# Mutating a minibinder against a disks large-associated protein

The target is a disks large-associated protein 4-like sequence from Macrobrachium, possibly a single domain of the protein. Its binding site is mostly helical, with a hydrophobic patch bordered by charged residues and a loop.

Target sequence: METRTKEIEQEKDGSLFLRIVEKEVTELRELINTAESDLGTFGDQVSEEVQGKVLAAIGKARLLSSQKIEQFRGLCQQNIDGPKGDEPAIIAADLAGFWDMVSIQVDNVRQLFKEVGDLKNKG

Starting minibinder, 85 residues: DFRRFREELFRILRKLLKHWKRPPISDLFFDLIEDQARDLAEDFDVDPGEVDDQFDIAFDIIDRFLKSGNVDKDEVIEEIKRRLQ

Predicted starting complex, target first:
């Protein structure tokens, strides 16, 4: 019990969150690639409204991956590397809080891709 | 639609205050919240420029409460509401 508790706490540090991030980024990249391929293949066959929603979803997913998720990777790495000199440590609770906030945006983007996928199937 | 924007903004601020217990990372959380607030303003067709001053007020209040070491989430939210009226 105690050994497993210590291992679980260590697994919720920067290394664990980096694995979580890689899964999320891979899934976002797949959503982006699918949406871009669909737009190239069927873009002239859908309304301008649908086309705009697809472009917006792609744009939001790219910004999320290139900005907020990259910031989080940096925090994860700082946790793994440990503090420099007098700097405060980045601890697992900091990562959990930051990821919880970023997850709001990740979920919103996933919902956008779901909505545009539904619109494509109907028309 | 400013009303729905405000409702979602305060939901995000309450979530922030749940996690914001350590001043050393406060600037990173401010940057994250600012970006989320701008996304919300865009989503609800609110002019981000008119909202920036409100964000500055909210962030100043949060920063002062956290530096005092005495964070009552409801007190912080109510103070922000008073200042933004």
């Amino acid at each position: 019990m105690e050994t497993r508790t210590k291992e679980i706490e260590q697994e919720k540090d920067g290394s664990l969150f980096l694995r979580i991030v890689e899964k999320e980024v891979t899934e976002l990249r797949e959503l982006i690639n699918t949406a871009e391929s669909d737009l190239g293949t069927f873009g002239d066959q859908v309304s301008e409204e649908v086309q705009g929603k697809v472009l917006a979803a792609i744009g939001k997913a790219r910004l999320l991956s290139s900005q907020k998720i990259e910031q989080f990777r940096g925090l994860c790495q700082q946790n793994i590397d440990g503090p420099k000199g007098d700097e405060p440590a980045i601890i697992a609770a900091d990562l959990a809080g930051f990821w919880d906030m970023v997850s709001i945006q990740v979920d919103n983007v996933r919902q956008l891709f779901k909505e545009v996928g539904d619109l494509k199937n109907k028309g | 639609d400013f009303r729905r924007f405000r409702e979602e903004l305060f939901r995000i601020l309450r979530k922030l205050l749940k996690h914001w217990k350590r001043p050393p990372i406060s600037d990173l959380f401010f940057d994250l919240i600012e970006d989320q607030a701008r996304d919300l303003a865009e989503d609800f067709d609110v002019d981000p420029g008119e909202v920036d001053d409100q964000f500055d007020i909210a962030f100043d209040i949060i920063d002062r409460f956290l530096k005092s070491g005495n964070v009552d989430k409801d007190e912080v939210i109510e103070e922000i509401k008073r200042r933004l009226q």

All structures and binding effects here come from computer models, and none is measured.

At the start, binder helix 2 lays L28, F29, L32 and I33 across the patch formed by target L75, G97, F98, M101 and V102. Around it, binder K15, R22 and D35 form salt bridges with target D100, D94 and K68, respectively. Each trial mutates the template, meaning the best design so far.

## Trial 1: I25F and Q36R

According to the structural model, I25F with Q36R decreases binding. In the template's helix 2, I25 rests against target D94, while Q36 hydrogen-bonds to the backbone of target M101 and touches Q105. Both replacements are larger and may crowd the interface, but the variant has no reliable pose to confirm this.

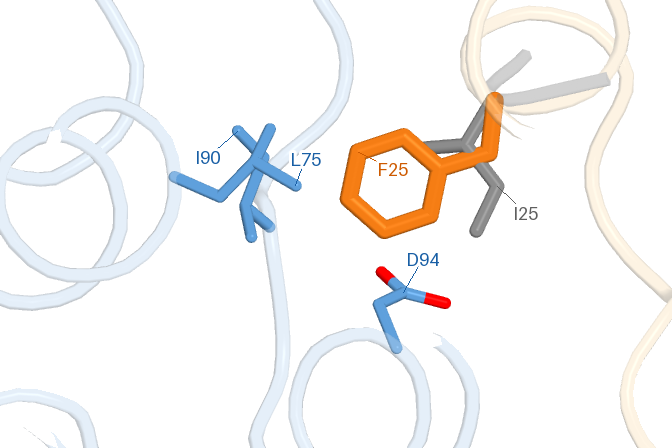
I25F near target L75, I90 and D94, with the old side chain gray, the new one orange and target residues blue. Throughout, dashed lines are the polar contacts of just the one model drawn; the discussion ignores those that don't recur across predictions.

## Trial 2: H19F and F29W

From what the model says, H19F with F29W likely diminishes binding. Binder H19, in helix 1, hydrogen-bonds to target D100, and F29 covers target G97 and F98. The new contacts are uncertain, but phenylalanine cannot make that hydrogen bond, and tryptophan may be too broad for the surface over the glycine.

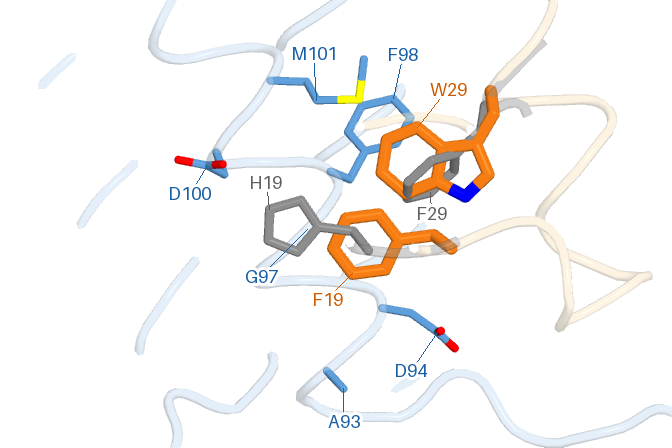
F29W and H19F beside target A93, D94, G97, F98, D100 and M101.

## Trial 3: L28I and D39F

L28I and D39F give a binder predicted to be on par with the template. I28 keeps target L75 and adds F98, while F39 trades a hydrogen bond to target Q105 for packing against K60. Gains and losses may cancel, and neither mutation is kept.

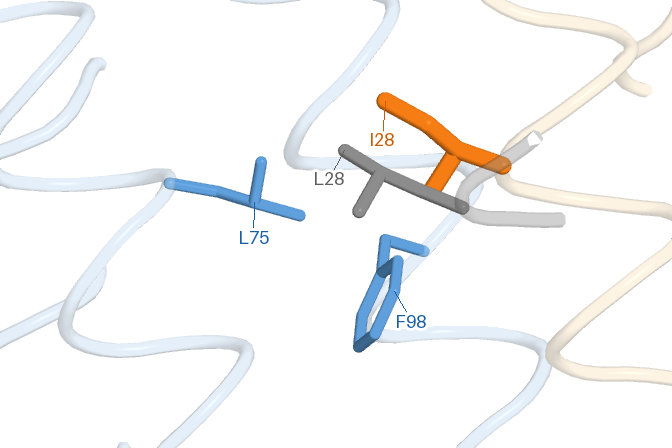
L28I beside target L75 and F98.

## Trial 4: I12V and F29R

The I12V/F29R variant's affinity is estimated to be lower than the template's. Binder I12, in helix 1, only grazes target M101, whereas F29 sits on the hydrophobic patch. The model cannot place the variant confidently, but burying arginine's charge against target G97 and F98 seems the likelier problem.

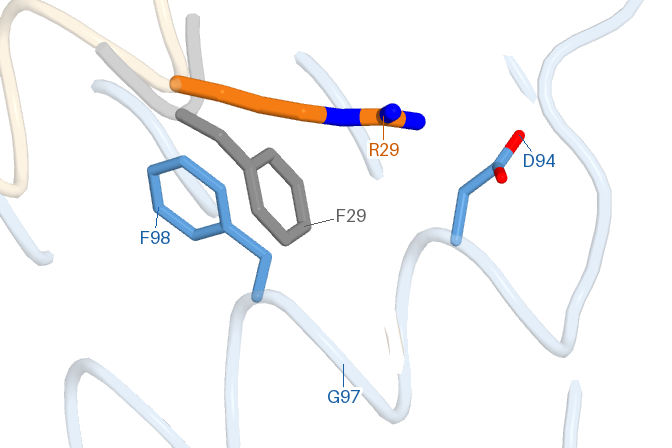
F29R laid onto the template's pose, near target D94, G97 and F98.

## Trial 5: H19R and L28F

The structural model predicts that H19R with L28F decreases binding. Arginine could in principle pair with target D100, but may not fit where histidine lies against G97. Phenylalanine likewise adds bulk where binder L28 meets target L75. Without a dependable pose, both explanations are tentative.

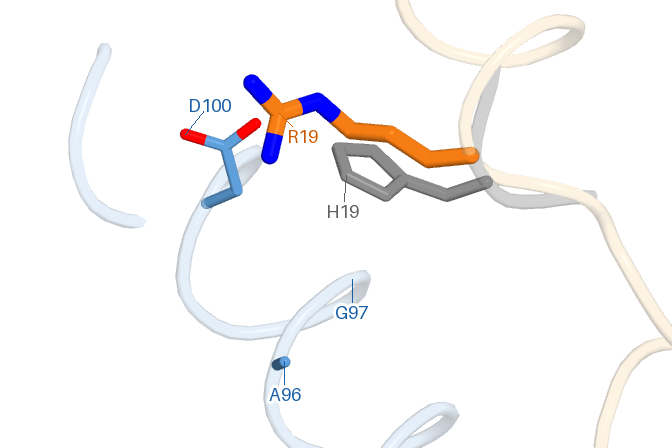
H19R laid onto the template's pose, near target A96, G97 and D100.

## Trial 6: K15R and I25M

The model suggests that K15R with I25M likely enhances binding. In helix 1, R15 preserves the salt bridge to target D100 and the packing against M101 and I104. M25 still touches target D94 and also reaches F98, plausibly because methionine is longer and more flexible than isoleucine. Binder L16 gains contact with target M101 too. Either mutation could be responsible, and both enter the template.

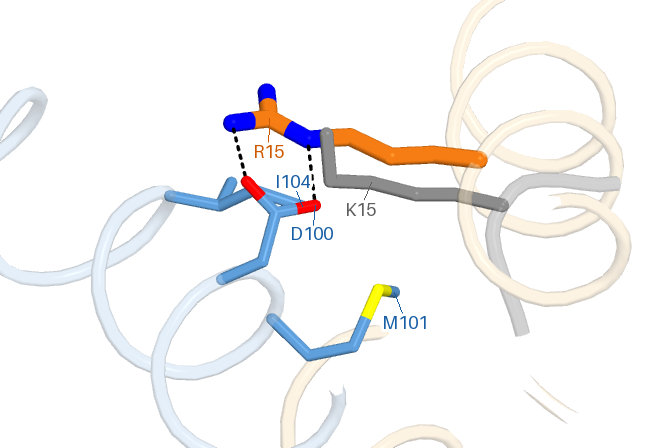
K15R beside target D100, M101 and I104.

## Trial 7: H19L and R22Y

H19L and R22Y are predicted to make a far poorer binder than the template. From its loop, binder R22 pairs with target D94, hydrogen-bonds to the A89 backbone and lies against I91. Tyrosine lacks the charge, and leucine cannot copy the hydrogen bond from binder H19 to target D100. These losses may explain why no convincing pose emerges.

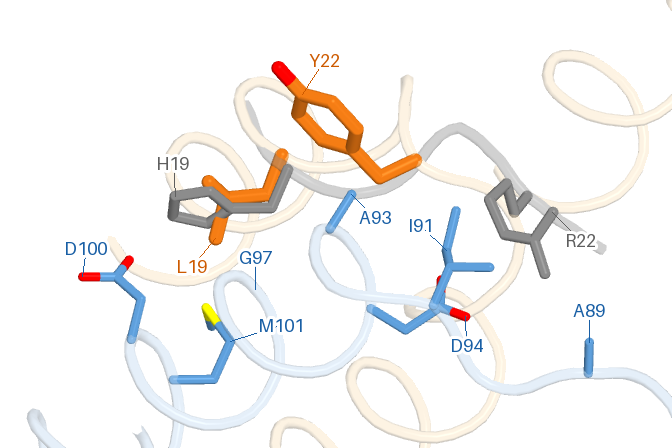
R22Y and H19L laid onto the template's pose, near target A89, I91, D94, G97 and D100.

## Trial 8: M25Y and I33L

The M25Y/I33L variant's affinity is estimated to fall below the template's. Y25 hydrogen-bonds to the target loop backbone at P88 and A89, but gives up F98. L33 loses isoleucine's contact with target M101, and binder R15, P24 and L32 also shed packing. The new hydrogen bonds apparently do not repay the lost hydrophobic contact.

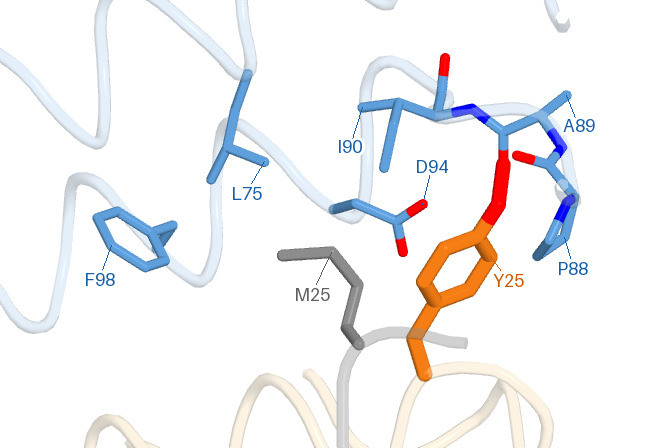
M25Y among target L75, P88, A89, I90, D94 and F98.

## Trial 9: R15D and H19N

According to the model, R15D with H19N sharply decreases binding. Both template residues engage target D100. Aspartate puts a like charge opposite it, and asparagine may not reproduce histidine's packing on target G97 and M101. Repulsion is a plausible cause, though the variant's placement is unresolved.

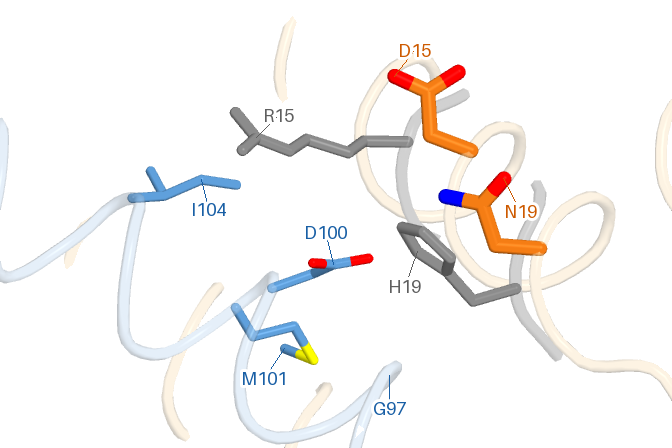
H19N and R15D near target G97, D100, M101 and I104.

## Trial 10: R15K and R22F

Going by the model, R15K with R22F likely diminishes binding greatly. No trustworthy pose results, but lysine 15 already pairs with target D100 in the starting design. Suspicion therefore falls mainly on F22, whose side chain can neither form a salt bridge with target D94 nor hydrogen-bond to A89.

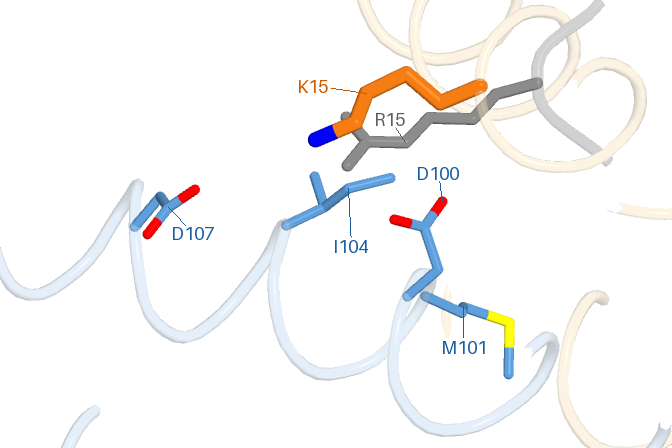
R15K near target D100, M101, I104 and D107.

## Trial 11: I12L and L16E

I12L and L16E are expected to yield a much poorer binder than the template. In helix 1, I12 touches target I104 and L16 touches target M101. The variant's contacts cannot be assigned, but glutamate would bring a charge to this nonpolar surface, close to acidic target D100.

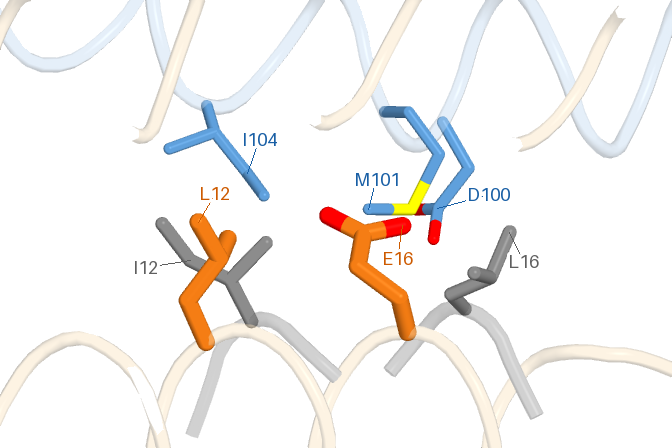
L16E and I12L laid onto the template's pose, near target D100, M101 and I104.

## Trial 12: D35G and Q36L

The D35G/Q36L variant's affinity is estimated to be close to the template's. G35 drops the salt bridge to target K68. L36 forfeits the hydrogen bond to target M101 but lies against I104 and Q105. Nonpolar packing may offset the polar losses, and the template stays unchanged.

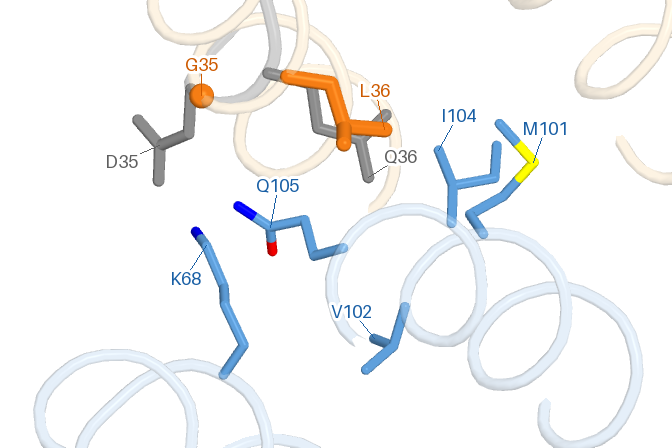
Q36L and D35G beside target K68, M101, V102, I104 and Q105.

## Trial 13: L16I and Q36R

In the structural model, L16I with Q36R decreases binding. I16 loses target M101, and R36 gives up the backbone hydrogen bond, merely brushing target M101, I104, Q105 and N108. Packing elsewhere shifts, with both gains and losses. Arginine may be too long here, and isoleucine's branching may keep it from reaching where leucine does.

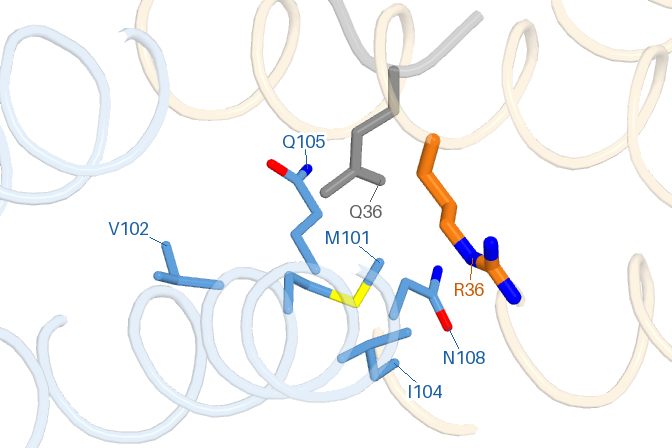
Q36R near target M101, V102, I104, Q105 and N108.

## Trial 14: P24V and D35E

From what the model says, P24V with D35E likely enhances binding by a large margin. E35 keeps the salt bridge to target K68 and adds a hydrogen bond to Q105, presumably thanks to its extra methylene. V24, early in helix 2, touches target P88 just as proline does, so the contacts do not reveal its contribution. Both mutations join the template.

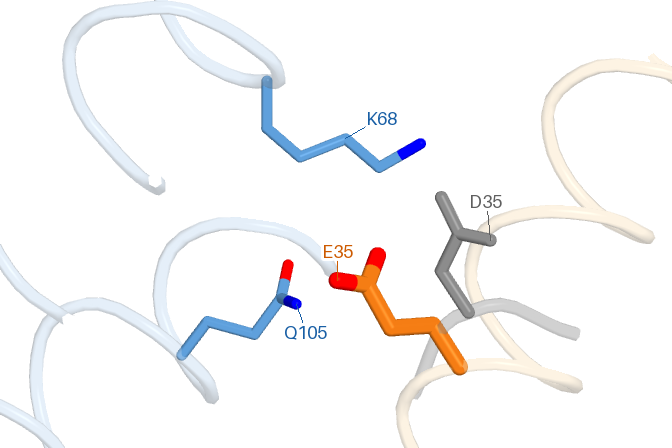
D35E with target K68 and Q105.

## Trial 15: L32E and Q36I

L32E and Q36I produce what is predicted to be a poorer binder than the template. E32 gains a salt bridge to target K68 and exchanges V102 for M101, while I36 loses the hydrogen bond to the target backbone. Stripping water from a carboxylate beside target F98 may cost more than the salt bridge returns.

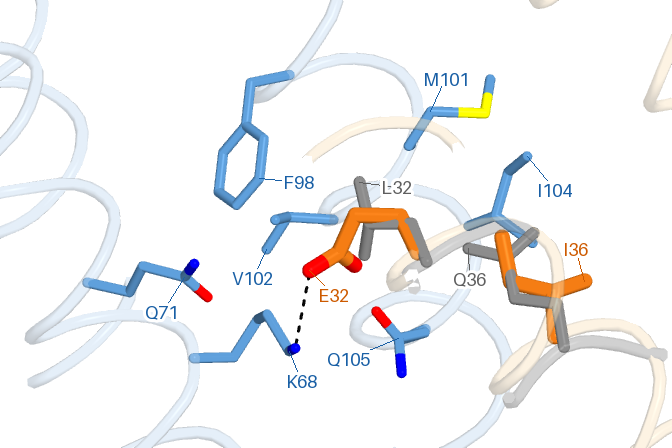
L32E and Q36I among target K68, F98, M101, V102, I104 and Q105.

## Trial 16: F29H and D31Y

The F29H/D31Y variant's affinity is estimated to be far lower than the template's. Binder F29 covers target G97, F98 and M101, while D31, also in helix 2, has no stable partner. The new pose is uncertain, but the smaller, more polar histidine probably suits that patch poorly.

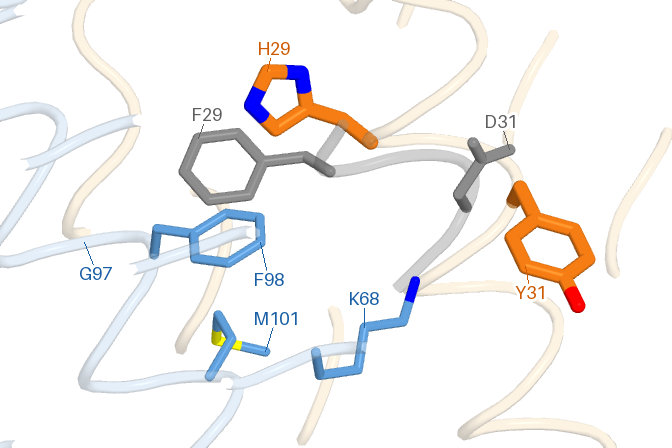
F29H and D31Y laid onto the template's pose, near target K68, G97, F98 and M101.

## Trial 17: R22K and L32I

According to the structural model, R22K with L32I greatly decreases binding. K22 retains the salt bridge to target D94 but loses the A89 hydrogen bond and I91 packing, suggesting that charge alone cannot replace arginine. I32 picks up target M101 but leaves F98 and V102. Either conservative swap could be costly.

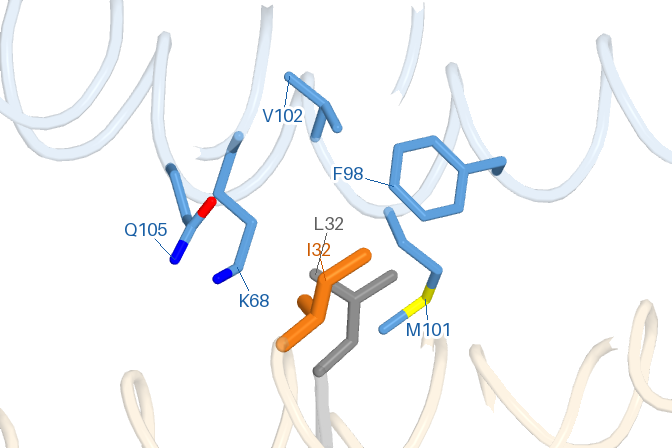
L32I among target K68, F98, M101, V102 and Q105.

## Trial 18: Q36N and P48L

The model indicates that Q36N with P48L likely enhances binding. The shorter N36 keeps the hydrogen bond to target M101 and the contact with I104, releasing Q105. Position 48, in binder helix 3, makes no lasting target contact before or after. Binder I12, L16 and H19 gain packing on target M101, G97 and A96, respectively, although H19 loses D100 and M101. Helix 1 may settle more favorably, but neither mutation can be credited alone. Both are kept.

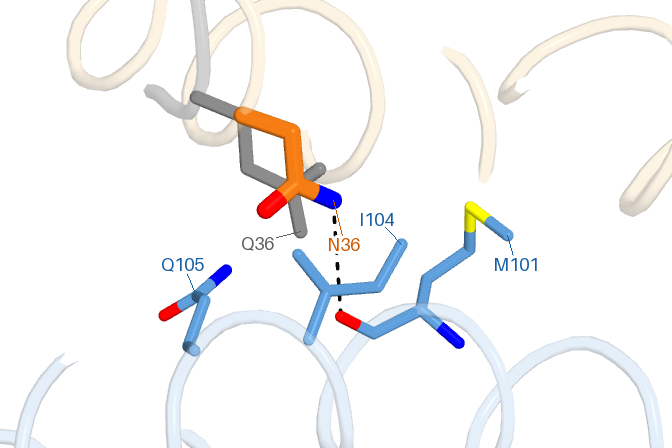
Q36N beside target M101, I104 and Q105.

## What the target wants from a binder

The best design carries K15R, P24V, I25M, D35E, Q36N and P48L. It has a confidently modelled interface and is predicted to bind far better than the start.

Final sequence: DFRRFREELFRILRRLLKHWKRPVMSDLFFDLIEENARDLAEDFDVDLGEVDDQFDIAFDIIDRFLKSGNVDKDEVIEEIKRRLQ

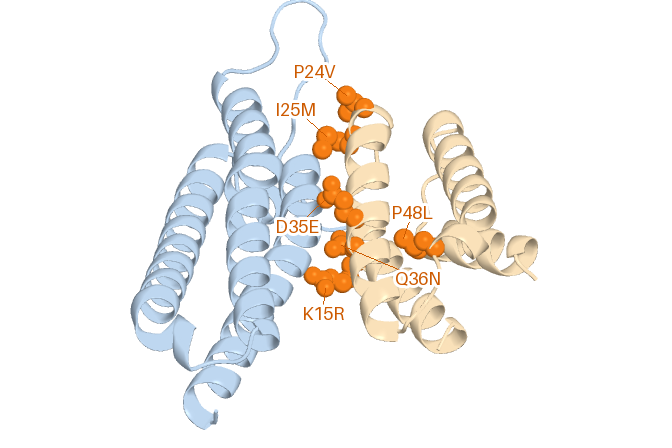
The final complex, with the target pale blue, the binder pale orange and side chains that differ from the start as orange spheres.

Because mutations come in pairs, preferences at single positions are inferences. The predictions favor a hydrophobic center, with binder L16, F29 and L32 covering target G97, F98 and M101, flanked by flexible M25 and by V24 against target P88.

Around that center, they favor polar side chains of suitable reach: arginine at binder position 22 for target D94 and A89, arginine at 15 for target D100, glutamate at 35 for target K68 and Q105, and a short amide at 36 for the target M101 backbone. Histidine remains the preferred choice at binder position 19, perhaps for its fit against target G97, since its hydrogen bond is absent from the final design.

The predictions argue against charged or polar replacements at binder positions 16, 29 and 32, aromatic rings at 22, 25 and 28, an acid at 15 and arginine at 36. Even similar side chains deserve caution at 16, 22, 29, 32 and 33, where shape appears to matter alongside chemistry.